# Designing an antibody Fv against ferrous iron transport protein A

The target was ferrous iron transport protein A from Actinomycetes: MRPGDFARGAVMRLRRVTGDRRHRRRLAELGFVPGASLSVLGRGMHGGLVLALGDGRVAVDALTAATLVVEPADE

The starting Fv, numbered sequentially along each chain, was: VH: QVQLVQSGAEVKKPGASVKVSCKASGYTFTSSLINWVRQAPGQGLEWMGWIFPRGGFTNYAQKVQGRVTMTADTSTSTAYMDLRSLRSDDTAVYYCARENNRGSREAMDVWGQGTTVTVSS VL: DIVMTQTPLSLSVTPGQPASISCKSSQSLLESGGPELLYWYLQKPGQPPQLLIYKVSNRASGVPDRFSGSGSGTDFTLKISRVEAEDVGIYYCMQMQQDPFTFGQGTKVEIK

In silico complex, binder last:
Amino acid sequence: MRPGDFARGAVMRLRRVTGDRRHRRRLAELGFVPGASLSVLGRGMHGGLVLALGDGRVAVDALTAATLVVEPADE
Amino acid sequence: QVQLVQSGAEVKKPGASVKVSCKASGYTFTSSLINWVRQAPGQGLEWMGWIFPRGGFTNYAQKVQGRVTMTADTSTSTAYMDLRSLRSDDTAVYYCARENNRGSREAMDVWGQGTTVTVSS
Amino acid sequence: DIVMTQTPLSLSVTPGQPASISCKSSQSLLESGGPELLYWYLQKPGQPPQLLIYKVSNRASGVPDRFSGSGSGTDFTLKISRVEAEDVGIYYCMQMQQDPFTFGQGTKVEIK
Repeated sequence: MRPGDFARGAVMRLRRVTGDRRHRRRLAELGFVPGASLSVLGRGMHGGLVLALGDGRVAVDALTAATLVVEPADE
Repeated sequence: QVQLVQSGAEVKKPGASVKVSCKASGYTFTSSLINWVRQAPGQGLEWMGWIFPRGGFTNYAQKVQGRVTMTADTSTSTAYMDLRSLRSDDTAVYYCARENNRGSREAMDVWGQGTTVTVSS
Repeated sequence: DIVMTQTPLSLSVTPGQPASISCKSSQSLLESGGPELLYWYLQKPGQPPQLLIYKVSNRASGVPDRFSGSGSGTDFTLKISRVEAEDVGIYYCMQMQQDPFTFGQGTKVEIK
């Protein structure tokens, strides 16, 4: 599943980031690591998303969002 | 039975503040956003903002930005909307509404009963 | 901001006859890969709004099948196939495509 498949407020867990090594490293430095909790806070134009990642907000474009492999993490 | 129960009516003077509560039951409070919507007498509906109780993230309508604070107490499953520097045109019924996020059902599907706030000099 | 415009603003209907309400958005609600987040609410006298239709055409739980929604892009319609006395109230369309969420001005439906 990808973050765009989730409704706003649904909690998801990052399984992995796809893409080349440079991309994965950049996202890991922002906190996109396996096991991280994510939620969709808003949808932007052209498929972009605003995500809750830990305590912070992170805006990602559609291409970046498509590299985030996630699963439901509802309690 | 998902339910949102709001605090009672308030009468305020211009310049005062009001804090409306919205107690949720029948669902996991931290799994859904709460929207706040108001309706001036004889007027339509106006969205004020939302809060995501998980983490306390908020987004406010531009018109009330700087005067509103939305909070959530997860231990009591209660959301709050605090509106400051009240004006007569803040007179309205204030609603909280849960945003359902199960599957493809993104919607404000359950609403509180409304809280009348009257601002008069 | 996306402006939602409803027509008519008032509607007087003979019981058992159909009614149709138009809602137009100032910009398209279509976006690549996502649903159109267009909603219809009914506010009966003295009550909070209640959800009728979500995501253009889906009836909310407990909503009779005489209510139907349709449309796409900027043009959306709510139809009531046979108006009943319990359908009296003000109908609002609303979008959640982008913040701020915005409502139409409302359409008051009355029985003649």

Nothing here was measured; all structures and binding effects were computed predictions.

## The heavy-chain loops and CDR-L3

In step 1, the complex bearing heavy-chain T58Y was predicted to be looser than with the starting design, which remained the incumbent. Neither version settled into a reliable pose, so no contacts explained the effect of this larger CDR-H2 side chain.

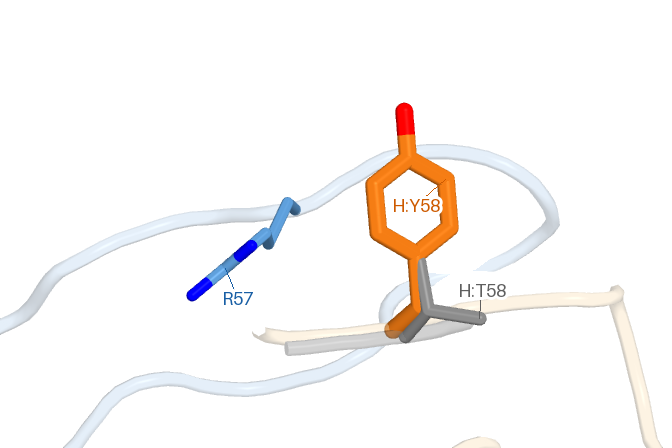
Heavy-chain T58Y with target Arg57, the old side chain in gray, the new one in orange and the target in blue. These views use one predicted model apiece and draw its polar contacts as dashes; the discussion ignores those that don't recur across predictions.

Introducing heavy-chain R54T, F57S and E99R in step 2 lowered the predicted affinity. These replacements took a charge and a ring from CDR-H2 and reversed a charge in CDR-H3, but their effects could not be separated, and the pose stayed uncertain.

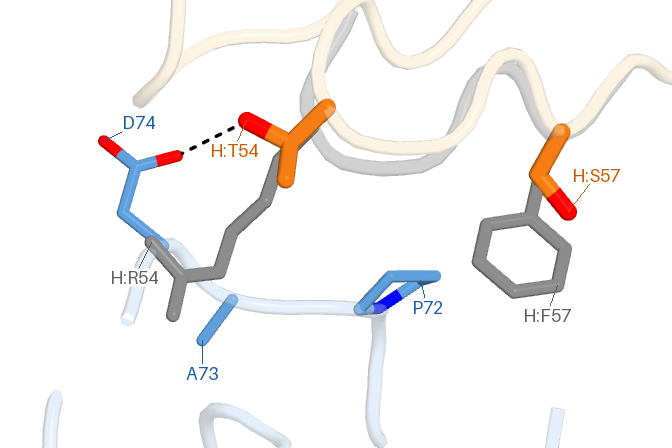
Heavy-chain F57S and R54T with target Pro72, Ala73 and Asp74, the old binder overlaid on the new pose.

There was reason to expect that step 3, heavy-chain F52M with light-chain F101Q, made binding weaker. CDR-H2 and CDR-L3 each lost an aromatic ring, with no dependable pose to show what either had touched.

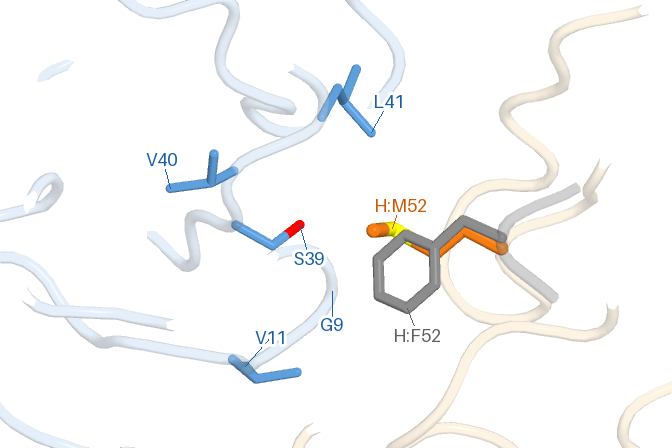
Heavy-chain F52M with target Gly9, Ser39 and Leu41.

The way I saw it, heavy-chain F57M in step 4 was a predicted loss for binding. Contacts remained unresolved, but a flexible hydrophobic chain seemed a poor substitute for this CDR-H2 ring.

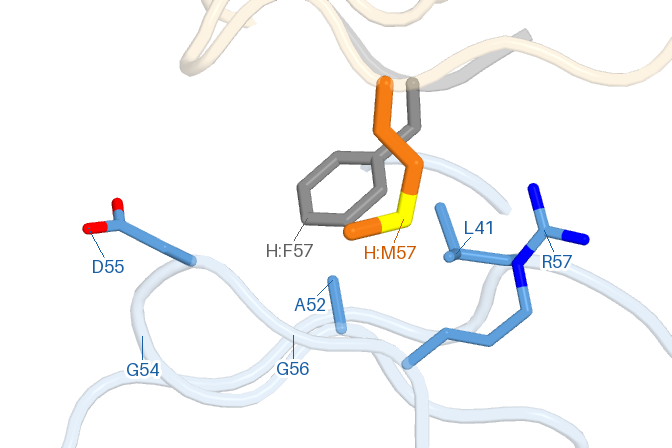
Heavy-chain F57M with target Leu41, Ala52, Asp55 and Arg57.

With heavy-chain F52N in step 5, the modelled complex was looser than the incumbent's. Here the CDR-H2 phenylalanine was changed alone, to a small amide, though again without a trustworthy pose.

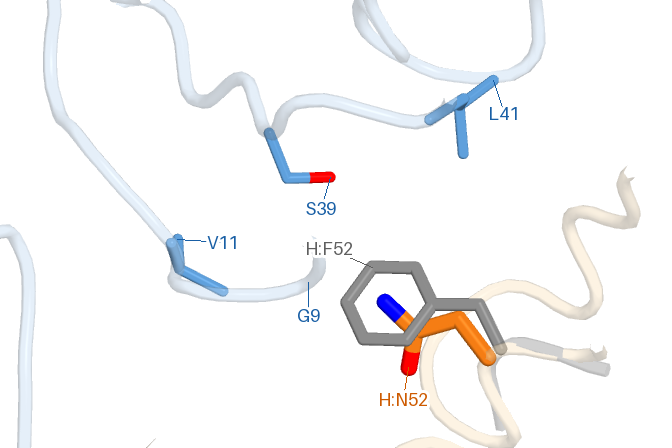
Heavy-chain F52N with target Gly9, Val11, Ser39 and Leu41.

Introducing heavy-chain T30Y and N101R in step 6 reduced the computed affinity. CDR-H1 gained a ring and CDR-H3 a positive charge; the placement was too uncertain to blame either.

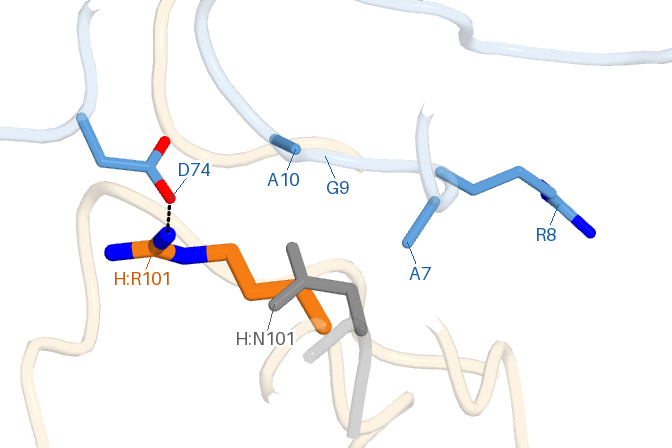
Heavy-chain N101R with target Ala7 to Ala10 and Asp74.

In step 7, heavy-chain F52Q was expected to weaken binding. No reliable contacts emerged, but both amides had now fallen short of phenylalanine, suggesting that this position needed the ring or its hydrophobicity.

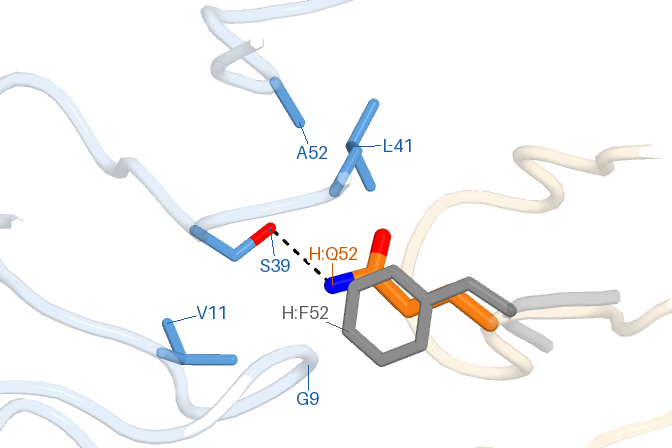
Heavy-chain F52Q with target Gly9, Ser39 and Leu41.

I read step 8, heavy-chain N101Y, as a predicted loss. The bulkier CDR-H3 residue produced no convincing pose to interpret, and the starting design was still the incumbent.

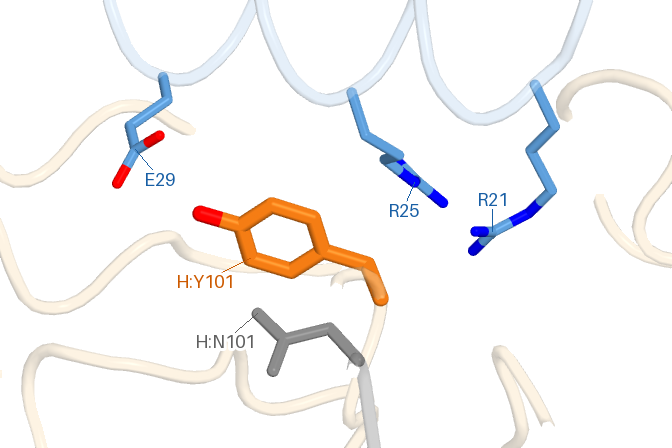
Heavy-chain N101Y with target Arg21, Arg25 and Glu29, the old binder overlaid on the new pose.

## CDR-H1, CDR-H3 and CDR-L1

In step 9, the complex bearing heavy-chain L33M and R102S with light-chain S32F was predicted to be far tighter than the incumbent's. A credible pose now appeared. Heavy-chain Met33 in CDR-H1 rested against target Arg8 and Leu41, while light-chain Phe32 in CDR-L1 lay against target Gly44 and Met45. Heavy-chain Ser102 in CDR-H3 made no consistent contact.

Methionine's flexibility plausibly suited its two partners, and a flat ring can cover the exposed backbone at a glycine. Removing an arginine may also have eased the approach to a site with several arginines of its own. No replacement could be credited alone, and all three were carried forward.

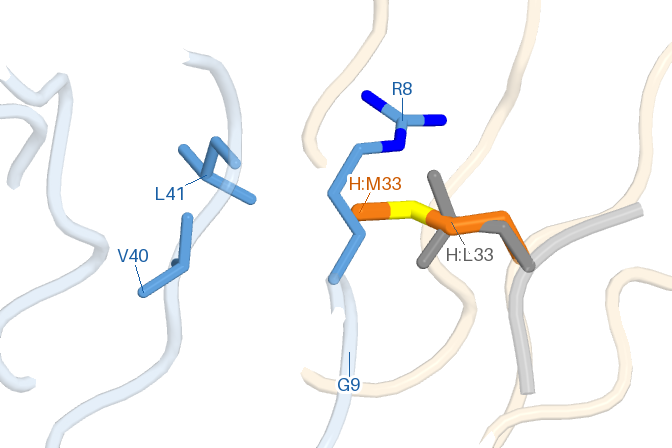
Heavy-chain L33M with target Arg8, Gly9, Val40 and Leu41.

Introducing heavy-chain G103S in step 10 raised the predicted affinity, and it was kept. The glycine had made no lasting contact, whereas serine just grazed target Asp5 and Ala7. So faint a touch hardly explained the gain; serine may also have restrained the CDR-H3 backbone.

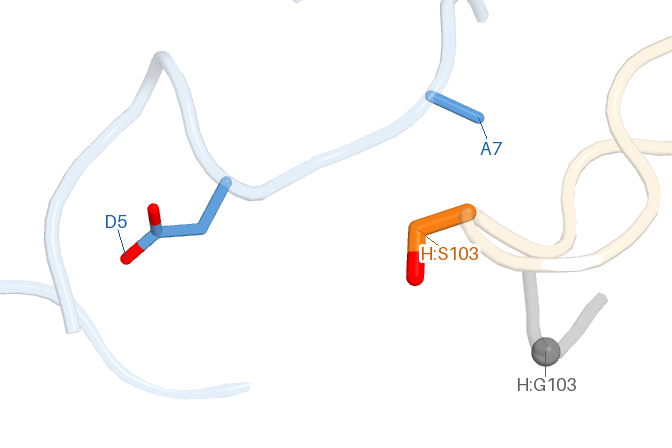
Heavy-chain G103S with target Asp5 and Ala7, the old binder overlaid on the new pose.

There was reason to expect stronger binding from step 11, heavy-chain E99L with light-chain P35T, and both joined the incumbent. Heavy-chain Glu99 had formed a salt bridge with target Arg8; leucine nestled against that arginine instead. Arg8 also gained a hydrogen bond to the backbone of light-chain Met96 and lost contact with heavy-chain Trp50.

Burying a carboxylate costs hydration, so nonpolar contact plus a backbone hydrogen bond may have been the better bargain. Neither proline nor threonine at light-chain position 35 contacted the target consistently, but an indirect effect through CDR-L1 remained possible.

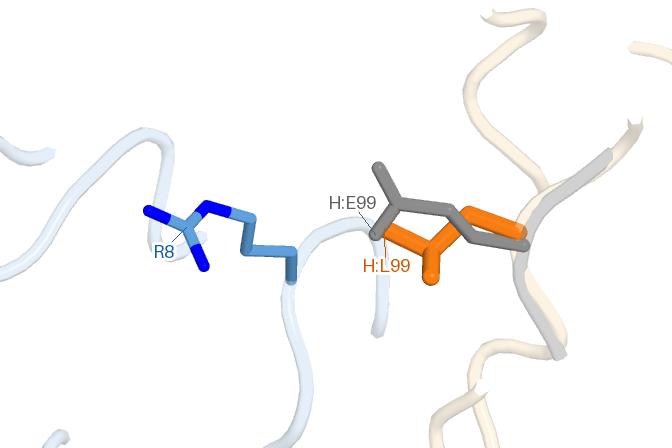
Heavy-chain E99L with target Arg8.

To my eye, step 12, heavy-chain L99E and S103M with light-chain E31D, was a large predicted loss. Heavy-chain Glu99 regained its salt bridge to target Arg8, which returned to heavy-chain Trp50 and lost its bond to light-chain Met96. Heavy-chain Met103 reached target Ala7 and Arg43.

Light-chain Glu31 had leaned on target Met45 and shared a backbone hydrogen bond with His46; the shorter aspartate paired with target Arg43 instead. Neighbouring light-chain Phe32 left target Gly44 and Met45 for Gly47. The added salt bridges apparently could not repay the disturbed CDR-L1 fit, though the cause was not isolated. The incumbent stayed.

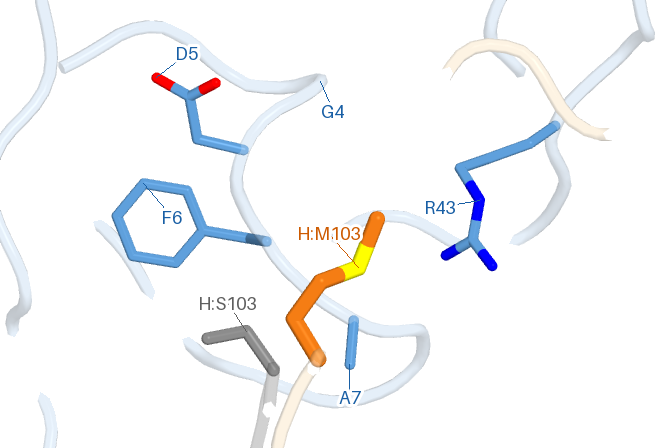
Heavy-chain S103M with target Asp5, Ala7 and Arg43.

With heavy-chain S31R and N101T plus light-chain E31K in step 13, the modelled complex was far looser than the incumbent's. The binder adopted a different pose. Heavy-chain Ser31 had skimmed target Gly9; arginine bonded to the backbone of target Asp55 but sat near the like charge of Arg57. Heavy-chain position 101 left target Ala10 for Leu41 and a backbone hydrogen bond to Arg57. Light-chain position 31 traded target Met45 and His46 for Ala7. Added positive charge may have hurt, but the rearrangement obscured individual effects, and nothing was kept.

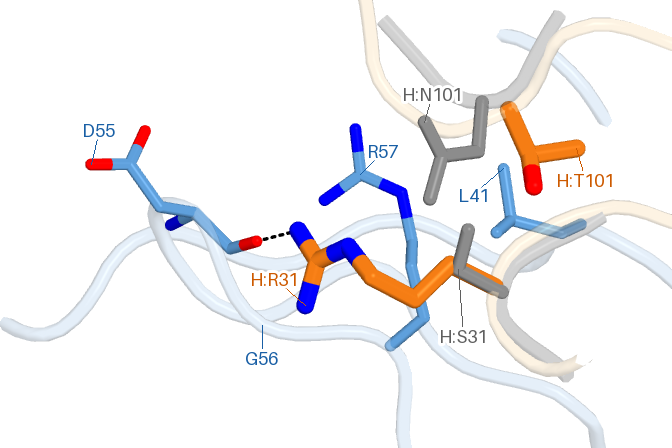
Heavy-chain N101T and S31R with target Leu41, Asp55 and Arg57, the old binder overlaid on the new pose.

## CDR-H2 and the surrounding loops

Introducing heavy-chain F52I in step 14 sharply lowered the predicted affinity. Phenylalanine had spanned target Gly9, Ser39 and Leu41, whereas isoleucine reached only Gly9, and heavy-chain Met33 lost Leu41 too. Hydrophobicity alone therefore seemed insufficient: the broad ring probably supplied reach and supported nearby packing.

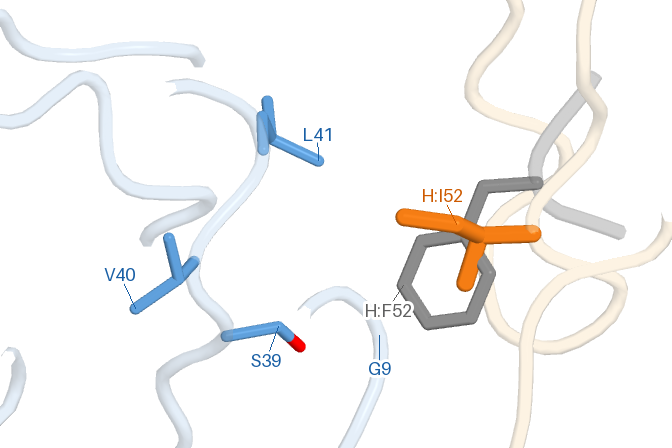
Heavy-chain F52I with target Gly9, Ser39, Val40 and Leu41.

In step 15, heavy-chain N101Y, now made in the step 11 incumbent, was expected to make binding much weaker. Asparagine had sat against target Ala10; with tyrosine, the binder could no longer be placed reliably. The ring may have been too bulky, consistent with step 8, but no contacts confirmed this.

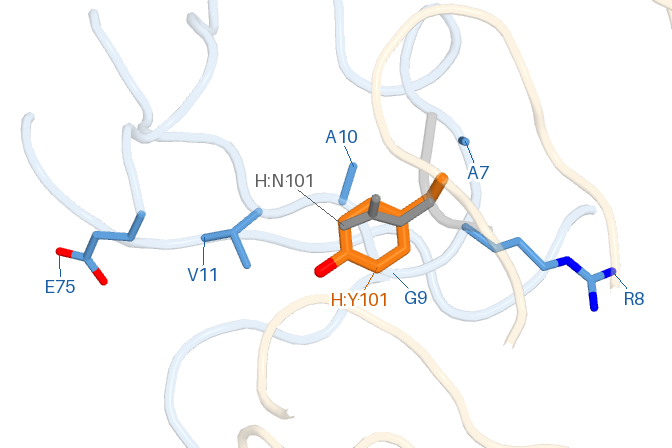
Heavy-chain N101Y with target Ala7 to Val11 and Glu75.

I took step 16, heavy-chain S31L and F52T, as a predicted loss against the incumbent. Leucine exchanged serine's faint touch on target Gly9 for contact with Val11, but threonine only brushed Leu41. Heavy-chain Ser103 gained contact with target Phe6 and a hydrogen bond to the Asp5 backbone, while heavy-chain Met33 lost target Leu41 and light-chain Phe32 lost target Gly44. The new contacts seemingly did not make up for the missing ring.

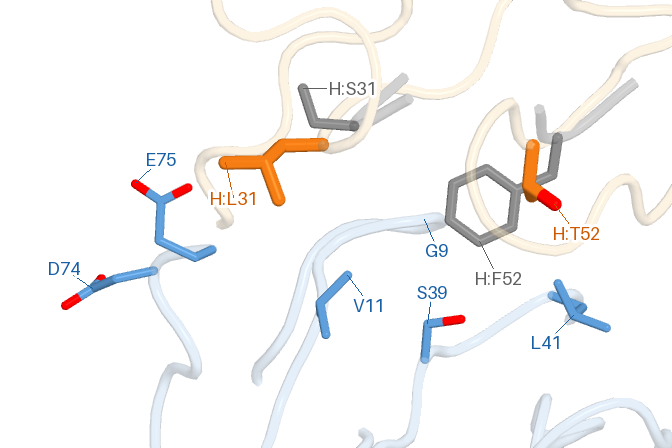
Heavy-chain S31L and F52T with target Gly9, Val11, Ser39 and Leu41.

In step 17, the complex bearing heavy-chain W50V and E106D with light-chain F32L was predicted to be far looser than the incumbent's. Valine lost tryptophan's contact with target Leu41. Aspartate kept target Ala7 but lost glutamate's hydrogen bond to the Arg8 backbone and its salt bridge with Arg43. Light-chain Phe32 had covered target Gly44 and Met45 and shared a backbone hydrogen bond with Gly47; leucine merely grazed His46 and Gly47.

The pose shifted, and heavy-chain Phe52, Arg54 and Phe57 lost target Ser39, Val11 and Asp55, respectively. All three replacements were smaller, so lost reach was a plausible shared cause.

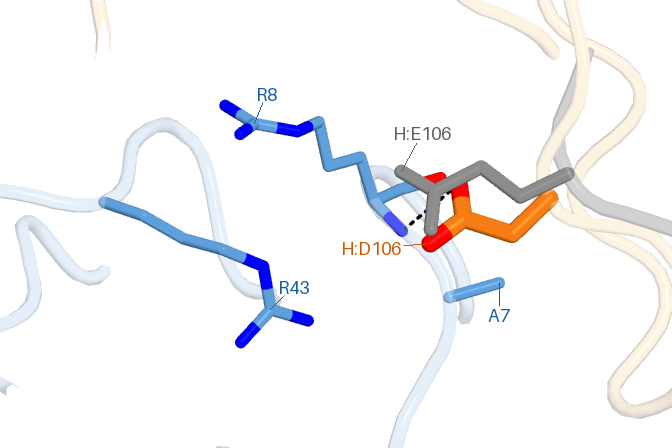
Heavy-chain E106D with target Ala7, Arg8 and Arg43.

## The whole interface

The best design was the step 11 incumbent, carrying heavy-chain L33M, E99L, R102S and G103S with light-chain S32F and P35T. It was predicted to bind far better than the start, with moderate confidence in its interface.

Its sequence was: VH: QVQLVQSGAEVKKPGASVKVSCKASGYTFTSSMINWVRQAPGQGLEWMGWIFPRGGFTNYAQKVQGRVTMTADTSTSTAYMDLRSLRSDDTAVYYCARLNNSSSREAMDVWGQGTTVTVSS VL: DIVMTQTPLSLSVTPGQPASISCKSSQSLLEFGGTELLYWYLQKPGQPPQLLIYKVSNRASGVPDRFSGSGSGTDFTLKISRVEAEDVGIYYCMQMQQDPFTFGQGTKVEIK

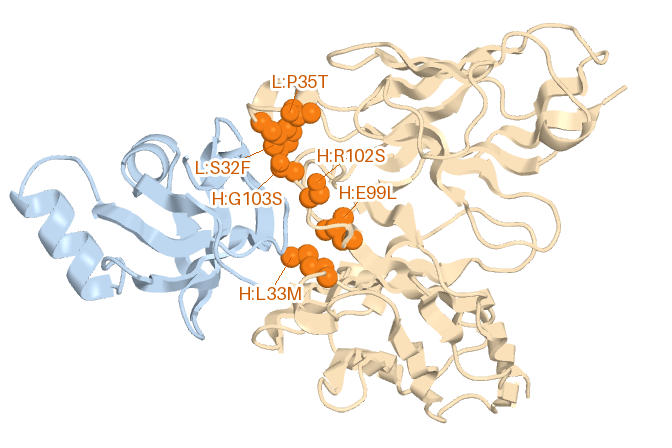
The final complex, with the target pale blue, the binder pale orange and side chains that differ from the start as orange spheres.

The predictions favored broad hydrophobic coverage of target Leu41 by heavy-chain Met33, Trp50, Phe52 and Phe57, with the clearest evidence for the Phe52 ring. Around target Arg8, they favored nonpolar contact from heavy-chain Met33 and Leu99 and light-chain Phe101, with light-chain Asp99 supplying the salt bridge and light-chain Met96 a backbone hydrogen bond.

The favored design also had a compact heavy-chain Asn101 against target Ala10, serine at heavy-chain position 103, and a heavy-chain Glu106 long enough to reach target Arg43. Light-chain Glu31 and Phe32 held target Gly44 to Gly47 through packing and backbone hydrogen bonds.

The predictions argued against removing the CDR-H2 phenylalanines or putting tyrosine at heavy-chain position 101. Less certainly, since these changes came in combinations, they disfavored adding positive charge, shortening the contacting glutamates, and gaining salt bridges at the expense of packing.